# Minibinder design review: a DUF370 domain-containing protein from Clostridia

Target sequence: MALSEKYTSNWSYMYVHIGSDISVPAHWIIGIFDCDQITLSKESVRFIAEAEASNRLNWLTNRVPRSVVVTMDRVYFTPVTTATLRARCYGAKR

Starting binder sequence: SKEDREFLIDDLKYVIGIHKNDIEKLKKDPSEKEYINFFVKIRANVLYKKIKENVSKEEAEKYLELVEKQDLEELIEFNEKVIKELEAMQ

Structure prediction before any mutation:
Amino acid sequence: MALSEKYTSNWSYMYVHIGSDISVPAHWIIGIFDCDQITLSKESVRFIAEAEASNRLNWLTNRVPRSVVVTMDRVYFTPVTTATLRARCYGAKR
Amino acid sequence: SKEDREFLIDDLKYVIGIHKNDIEKLKKDPSEKEYINFFVKIRANVLYKKIKENVSKEEAEKYLELVEKQDLEELIEFNEKVIKELEAMQ
Repeated sequence: MALSEKYTSNWSYMYVHIGSDISVPAHWIIGIFDCDQITLSKESVRFIAEAEASNRLNWLTNRVPRSVVVTMDRVYFTPVTTATLRARCYGAKR
Repeated sequence: SKEDREFLIDDLKYVIGIHKNDIEKLKKDPSEKEYINFFVKIRANVLYKKIKENVSKEEAEKYLELVEKQDLEELIEFNEKVIKELEAMQ
């Protein structure tokens, strides 16, 4: 299929609800990780730890979080499952 | 409240599943211990407070001792005990 290489910028305005009353632009999301079956690299753990130390970590729940959402500059602990978040991201890419 | 106890029961069950997975991960790759301990402490920030509020300060402090000990099997057993205590309050 040819291969159109232009298009993209309009979906950057679509927002994904990630928990509580917080939504972020879909293109900010670098990764979504399931807390119960997560396999994280040591580099990812250090990134999350650095976000905590520098006040760039947001708790979106007062319960045990189900997912970690990583953006360019912030990390979010969310009660929303990875399955739900991925479905929201897939819909936002349309 | 009853709702708070039900939420805590659900969270404790979820964490038991995670600890079981973590034990298997450590059998395959002991170097995962650092990230596993990081997340155990993250979840402990929530569970200490909820156990204190819904069970007792004594139980919450015992929970923290087990977190510091980093013995995942003892943590599973402790969480199972707390679930039974919470269910008895229903």

All structures and binding changes described here are computed predictions, not laboratory measurements.

## Helix 2 and the target's E52 and R63 regions

Trial 1. F38→Y in the binder is expected to raise affinity for the target. On helix 2, F38 lies against target V45, I48 and A49. Tyrosine gives up I48 but hydrogen-bonds to target E52, so its hydroxyl probably suits the polar edge of this hydrophobic patch. The variant becomes the incumbent, the best design so far and the base for further mutations.

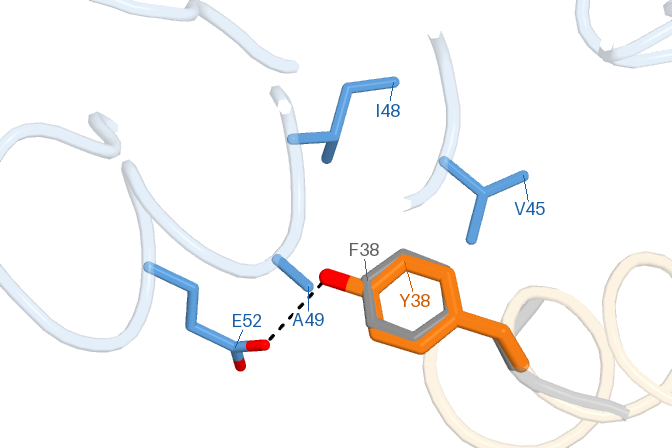
F38→Y, with the old side chain gray, the new one orange, and target V45, I48, A49 and E52 blue. Throughout, dashed lines are the polar contacts of just the one model drawn; a bond that most other predictions lack is treated as absent in the text.

Trial 2. The V15→L, V46→A, K50→L mutant should bind less avidly than the incumbent, by prediction. Binder L15 still meets target V64, and position 50 shifts from target N62 to R63. Alanine loses most of valine's packing against target W59, R63 and V64, and binder I42, R43 and L47 also lose contacts. An underfilled position 46 is a plausible cause, though not an isolated one.

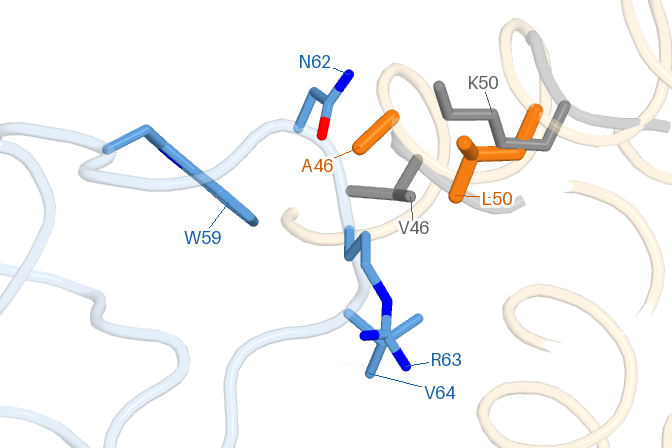
V46→A and K50→L beside target W59, N62, R63 and V64.

Trial 3. The D11→Y, F39→M variant is compared with the incumbent, and its predicted binding is far worse. On helix 1, D11 forms salt bridges with target R63 and R66 and hydrogen-bonds to the V64 backbone, while binder F39 rests on target L40 and V45. The variant cannot be placed reliably, so crowding by tyrosine is only a guess.

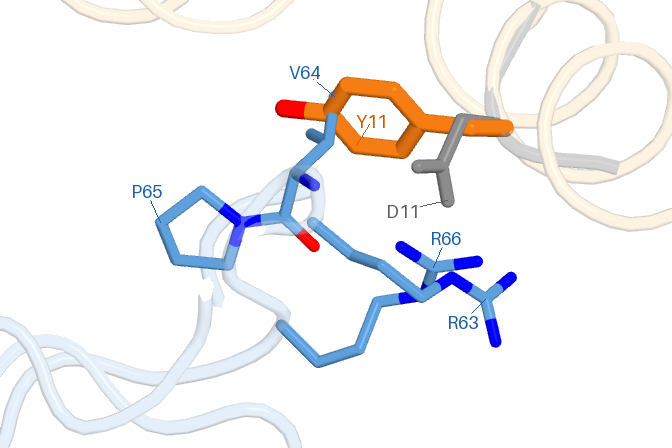
D11→Y laid onto the incumbent's pose, near target R63, V64, P65 and R66.

Trial 4. V46→M is predicted to make a looser binder than the incumbent. Methionine keeps target W59 and R63 but trades V64 for N62. This lone mutation suggests that compact, branched valine fits here better than a long, flexible chain.

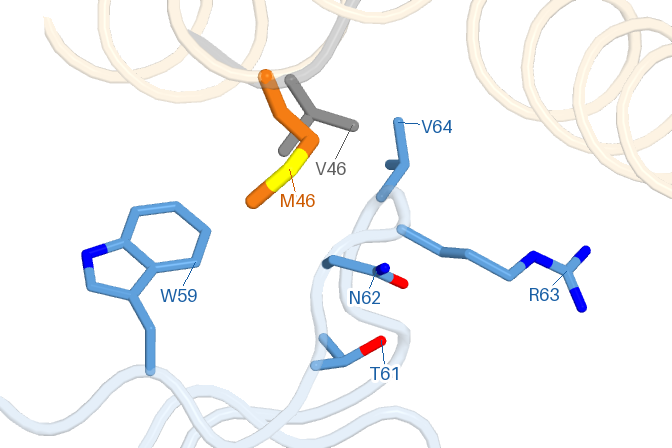
V46→M among target W59, N62, R63 and V64.

## Helix 1 and the target loops at D36 and R63

Trial 5. D11→V, N21→Y and F39→L in the binder are expected to lower affinity sharply. Binder N21 only grazes target D36, whereas D11 and F39 are well engaged. Valine cannot reproduce aspartate's polar bonds, which may matter, but the variant has no dependable pose to confirm this.

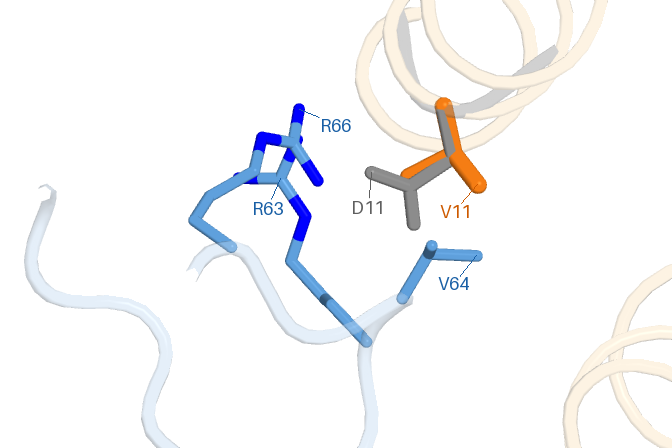
D11→V laid onto the incumbent's pose, near target R63, V64 and R66.

Trial 6. The Y14→D mutant is predicted to bind far less avidly than the incumbent. The helix 1 tyrosine spans target D36, V64 and R66, while aspartate scarcely reaches R66. Losing the ring's broad surface probably explains the drop, and a negative charge near target D36 may add to it.

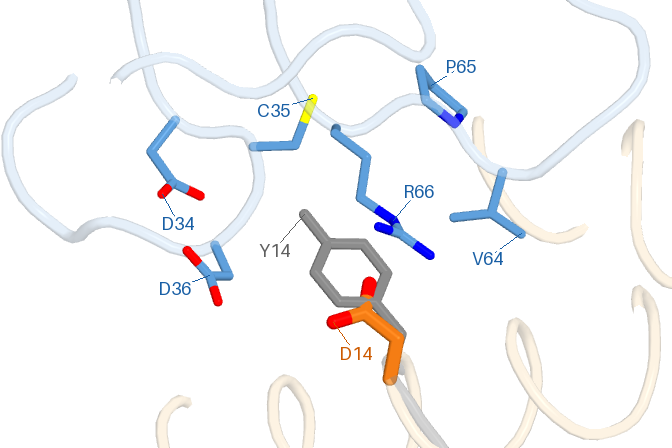
Y14→D beside target C35, D36, V64 and R66.

Trial 7. Set against the incumbent, the D11→E, Y38→W variant has far worse computed binding. Binder E11 retains the salt bridges and backbone hydrogen bond. Binder W38 meets target V45 and I48 but loses A49 and the bond to E52. That loss, the cost of accommodating a longer acid, or both could be responsible.

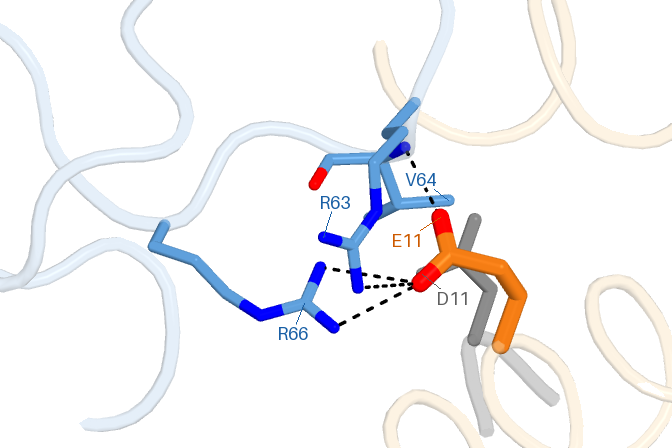
D11→E with target R63, V64 and R66.

Trial 8. F7→H, D11→M and I18→V are predicted to make a much looser binder. In the incumbent, F7 leans on target R63 and I18 on target D36. No trustworthy pose emerges for the variant. Removing D11's polar bonds is again a suspect, although the other mutations may contribute.

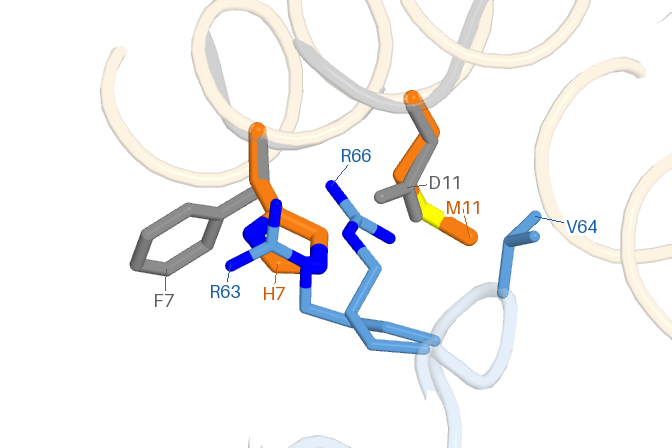
D11→M and F7→H laid onto the incumbent's pose, near target R63, V64 and R66.

## Around target R63, K42 and E52

Trial 9. F7→D, E32→Y and N45→K in the binder are expected to raise affinity. Binder D7 adds a salt bridge and a backbone hydrogen bond to its packing with target R63. On helix 2, positions 32 and 45 previously lacked steady contacts. Now Y32 lies against target K42, which also hydrogen-bonds to binder S31, and K45 pairs with target E52. Better charge matching and added packing may both help, and all three mutations carry forward.

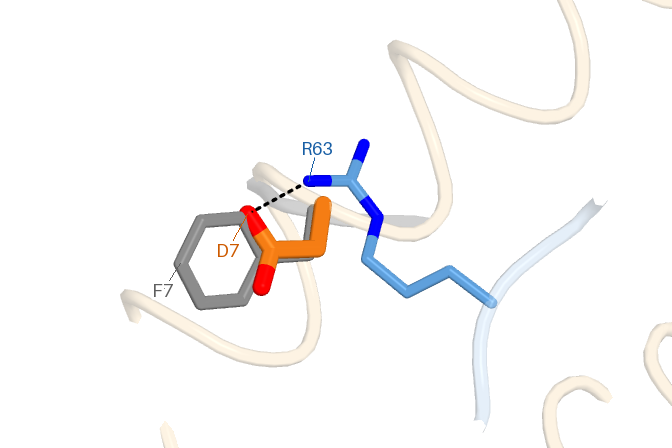
F7→D next to target R63.

Trial 10. The D7→Q, S31→E, K50→Y mutant should, as modelled, bind less avidly than the incumbent. Binder Q7 keeps only packing with target R63, and D11 loses its own packing there. Binder E31 swaps a hydrogen bond for a salt bridge with target K42, and Y50 hydrogen-bonds to target N62. These gains apparently fail to offset the losses.

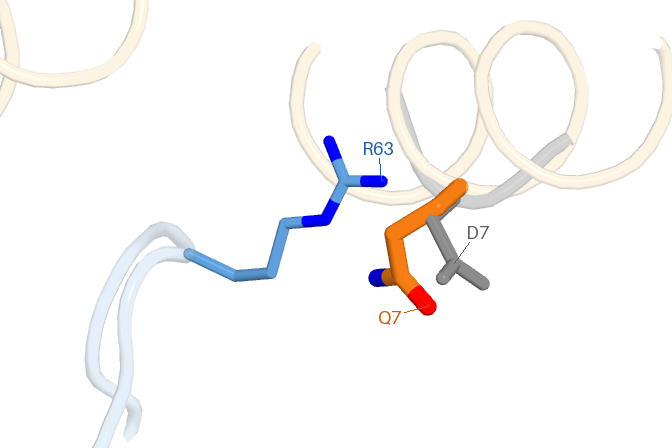
D7→Q next to target R63.

Trial 11. Compared with the incumbent, the D11→W, Y14→F variant has far worse predicted binding. Both original residues contact target V64 and R66, and the variant's placement is uncertain. Replacing a small acid with a bulky ring seems more disruptive than removing a hydroxyl, but this trial cannot separate them.

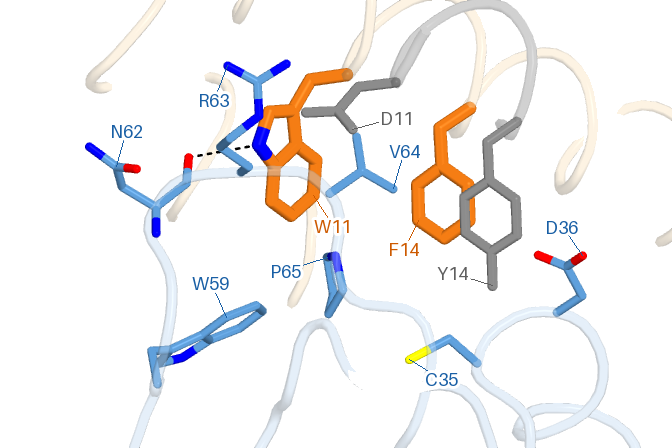
D11→W and Y14→F laid onto the incumbent's pose, near target D36, W59, R63 and V64.

Trial 12. D7→N, Y14→F and L47→S are predicted to make the binder neither tighter nor looser. Binder N7 hydrogen-bonds to target R63 without the salt bridge, and S47 nearly lets go of target V64. Binder F14 keeps tyrosine's partners and adds target C35, suggesting that the ring matters more than the hydroxyl. The incumbent stays.

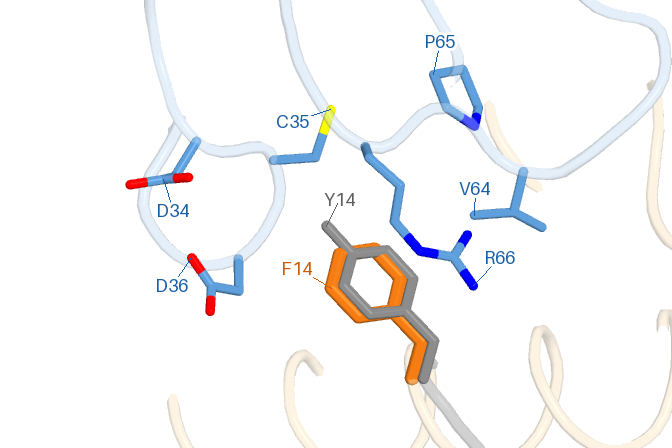
Y14→F beside target C35, D36, V64 and R66.

Trial 13. I18→K, Y38→M and R43→F in the binder are expected to lower affinity. Binder K18 keeps target D36 and adds C35, while F43 still meets target V64. Methionine holds target V45 but loses A49 and E52. As in trial 7, the missing E52 hydrogen bond is a possible cause.

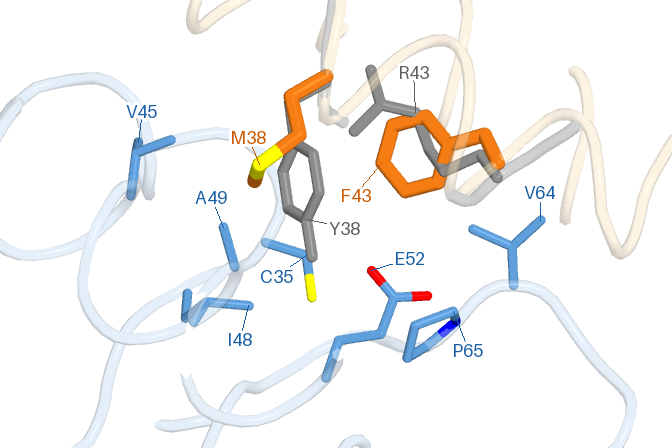
Y38→M and R43→F with target V45, A49, E52 and V64.

## Target W59 and the adjoining loop

Trial 14. The Y32→D, V46→W mutant is expected to bind far less avidly than the incumbent. Position 32 loses its hold on target K42. Tryptophan keeps valine's partners and adds target N62, but binder K50 loses N62, and binder Y35 loses a hydrogen bond to target R46. Lost packing and excess bulk may both contribute.

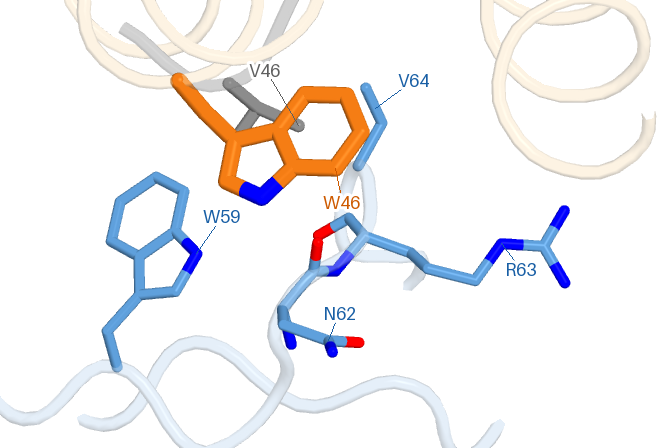
V46→W among target W59, N62, R63 and V64.

Trial 15. The D11→E, V15→I, K50→R variant is weighed against the incumbent, and its computed binding is worse. Binder I15 preserves contact with target V64, but E11 here lacks both salt bridges, and D7 loses its backbone hydrogen bond. Binder R50 brings positive charge close to target R63. Together, these changes suggest a poorer polar match to the loop.

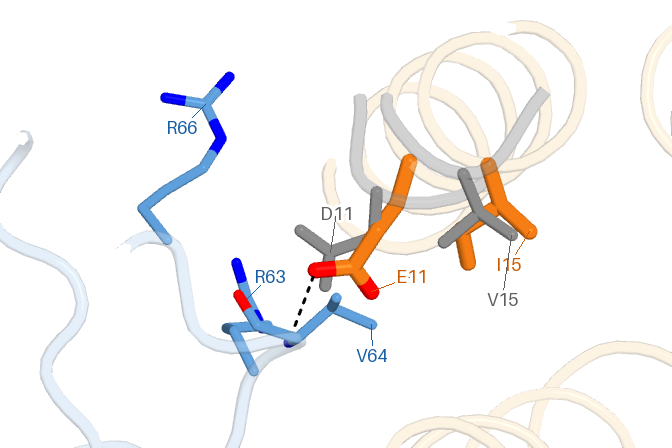
D11→E and V15→I with target R63, V64 and R66.

## The target's C35–K42 stretch and R63 loop

Trial 16. N21→R is predicted to leave the binder neither tighter nor looser. Where asparagine only brushes target D36, arginine forms a salt bridge and hydrogen-bonds to its backbone. These added contacts do not explain the unchanged outcome, and the mutation is not kept.

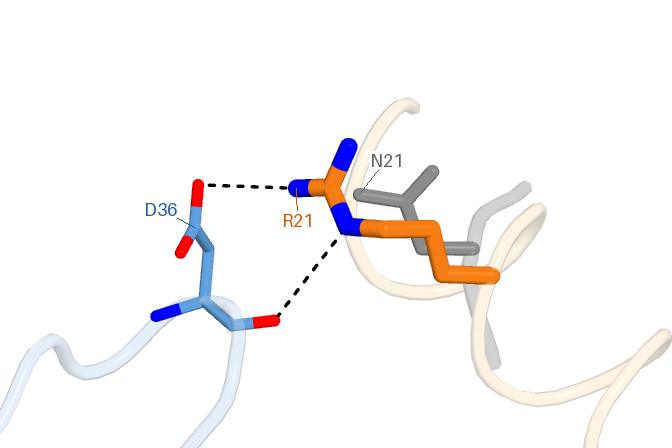
N21→R next to target D36.

Trial 17. F39→W and R43→L in the binder are expected to raise affinity. Phenylalanine touches target L40 and V45, whereas tryptophan settles among target C35, I38, T39, I48 and F77 and hydrogen-bonds to the C35 backbone. Binder L43 largely withdraws from target V64, and Y14 gains target C35. The larger ring with its NH donor is an attractive explanation, though untested alone. Both mutations carry forward.

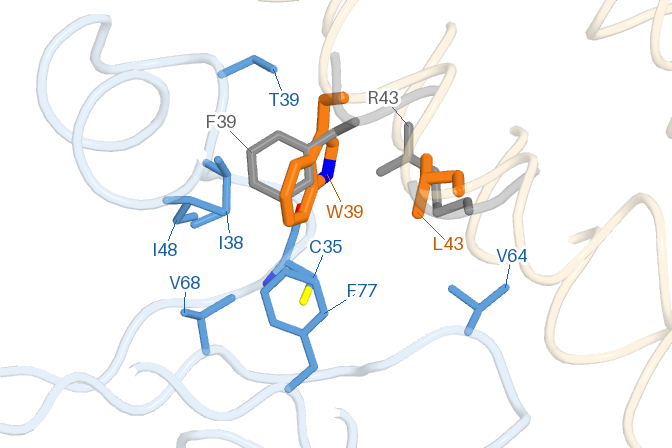
F39→W and R43→L with target C35, I38, T39, I48, V64 and F77.

Trial 18. The Y32→E mutant should bind less avidly than the incumbent, by prediction. Restoring the starting glutamate replaces packing on target K42 with a faint touch on T39. Binder S31 loses its bond to target K42, and binder Y35 its packing on target R46. The ring seems to support this patch in a way an acid does not, despite the nearby lysine.

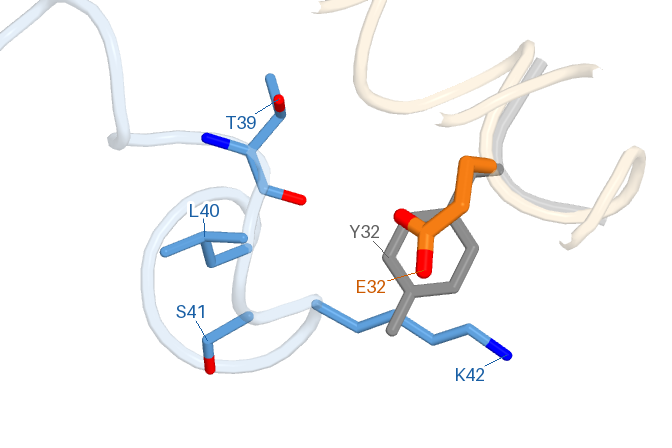
Y32→E beside target T39, L40, S41 and K42.

Trial 19. Against the incumbent, the D11→N, K25→I, K50→M variant has about equivalent predicted binding. Binder N11 loses the salt bridges but keeps the hydrogen bond to the target V64 backbone. Binder I25 adds target T39 to L40, and M50 moves from target N62 to R63. Binder D7 loses some contact with target R63, while binder D4 gains a salt bridge there, perhaps compensating. Short length and hydrogen bonding may therefore matter more than charge at position 11. The incumbent stays.

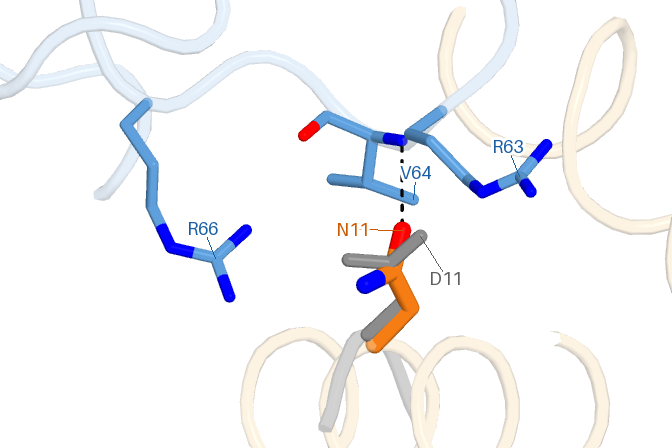
D11→N with target R63, V64 and R66.

## The whole interface

The best design comes from trial 17 and carries F7→D, E32→Y, F38→Y, F39→W, R43→L and N45→K. Its predicted binding is far better than the starting design's, and its interface is modelled with confidence.

Final sequence: SKEDREDLIDDLKYVIGIHKNDIEKLKKDPSYKEYINYWVKILAKVLYKKIKENVSKEEAEKYLELVEKQDLEELIEFNEKVIKELEAMQ

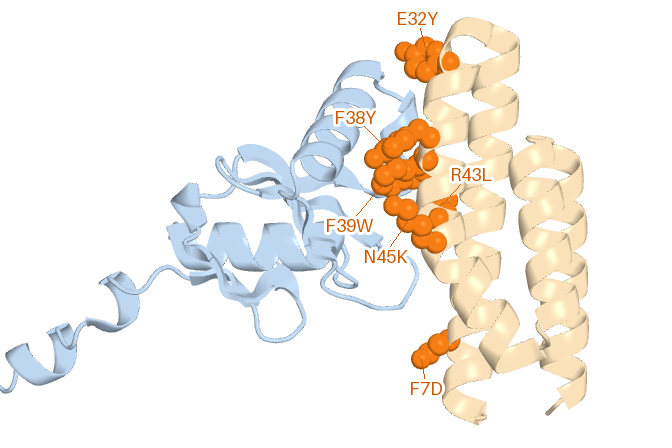
The final complex, with the target pale blue, the binder pale orange, and side chains that differ from the start as orange spheres.

On binder helix 1, the predictions favor a short polar residue at 11, bonded to the target V64 backbone, and an aromatic ring at 14, spanning target D36, V64 and R66. Aspartate or asparagine at 7 appears to suit target R63.

On helix 2, they favor tyrosine at 32 against target K42, tyrosine at 38 reaching target E52, and valine at 46 beside target W59 and V64. Tryptophan at 39 near target C35 and lysine at 45 opposite target E52 are supported only in combination with other mutations. Binder Y35 and I42 also supply packing but remain untested.

The predictions disfavor acids at binder positions 14 and 32 and methionine at 46. Combined mutations also argue against glutamate or hydrophobic residues at 11, alanine or tryptophan at 46, and giving up tyrosine at 38. An extra salt bridge, as at 21, need not improve predicted affinity.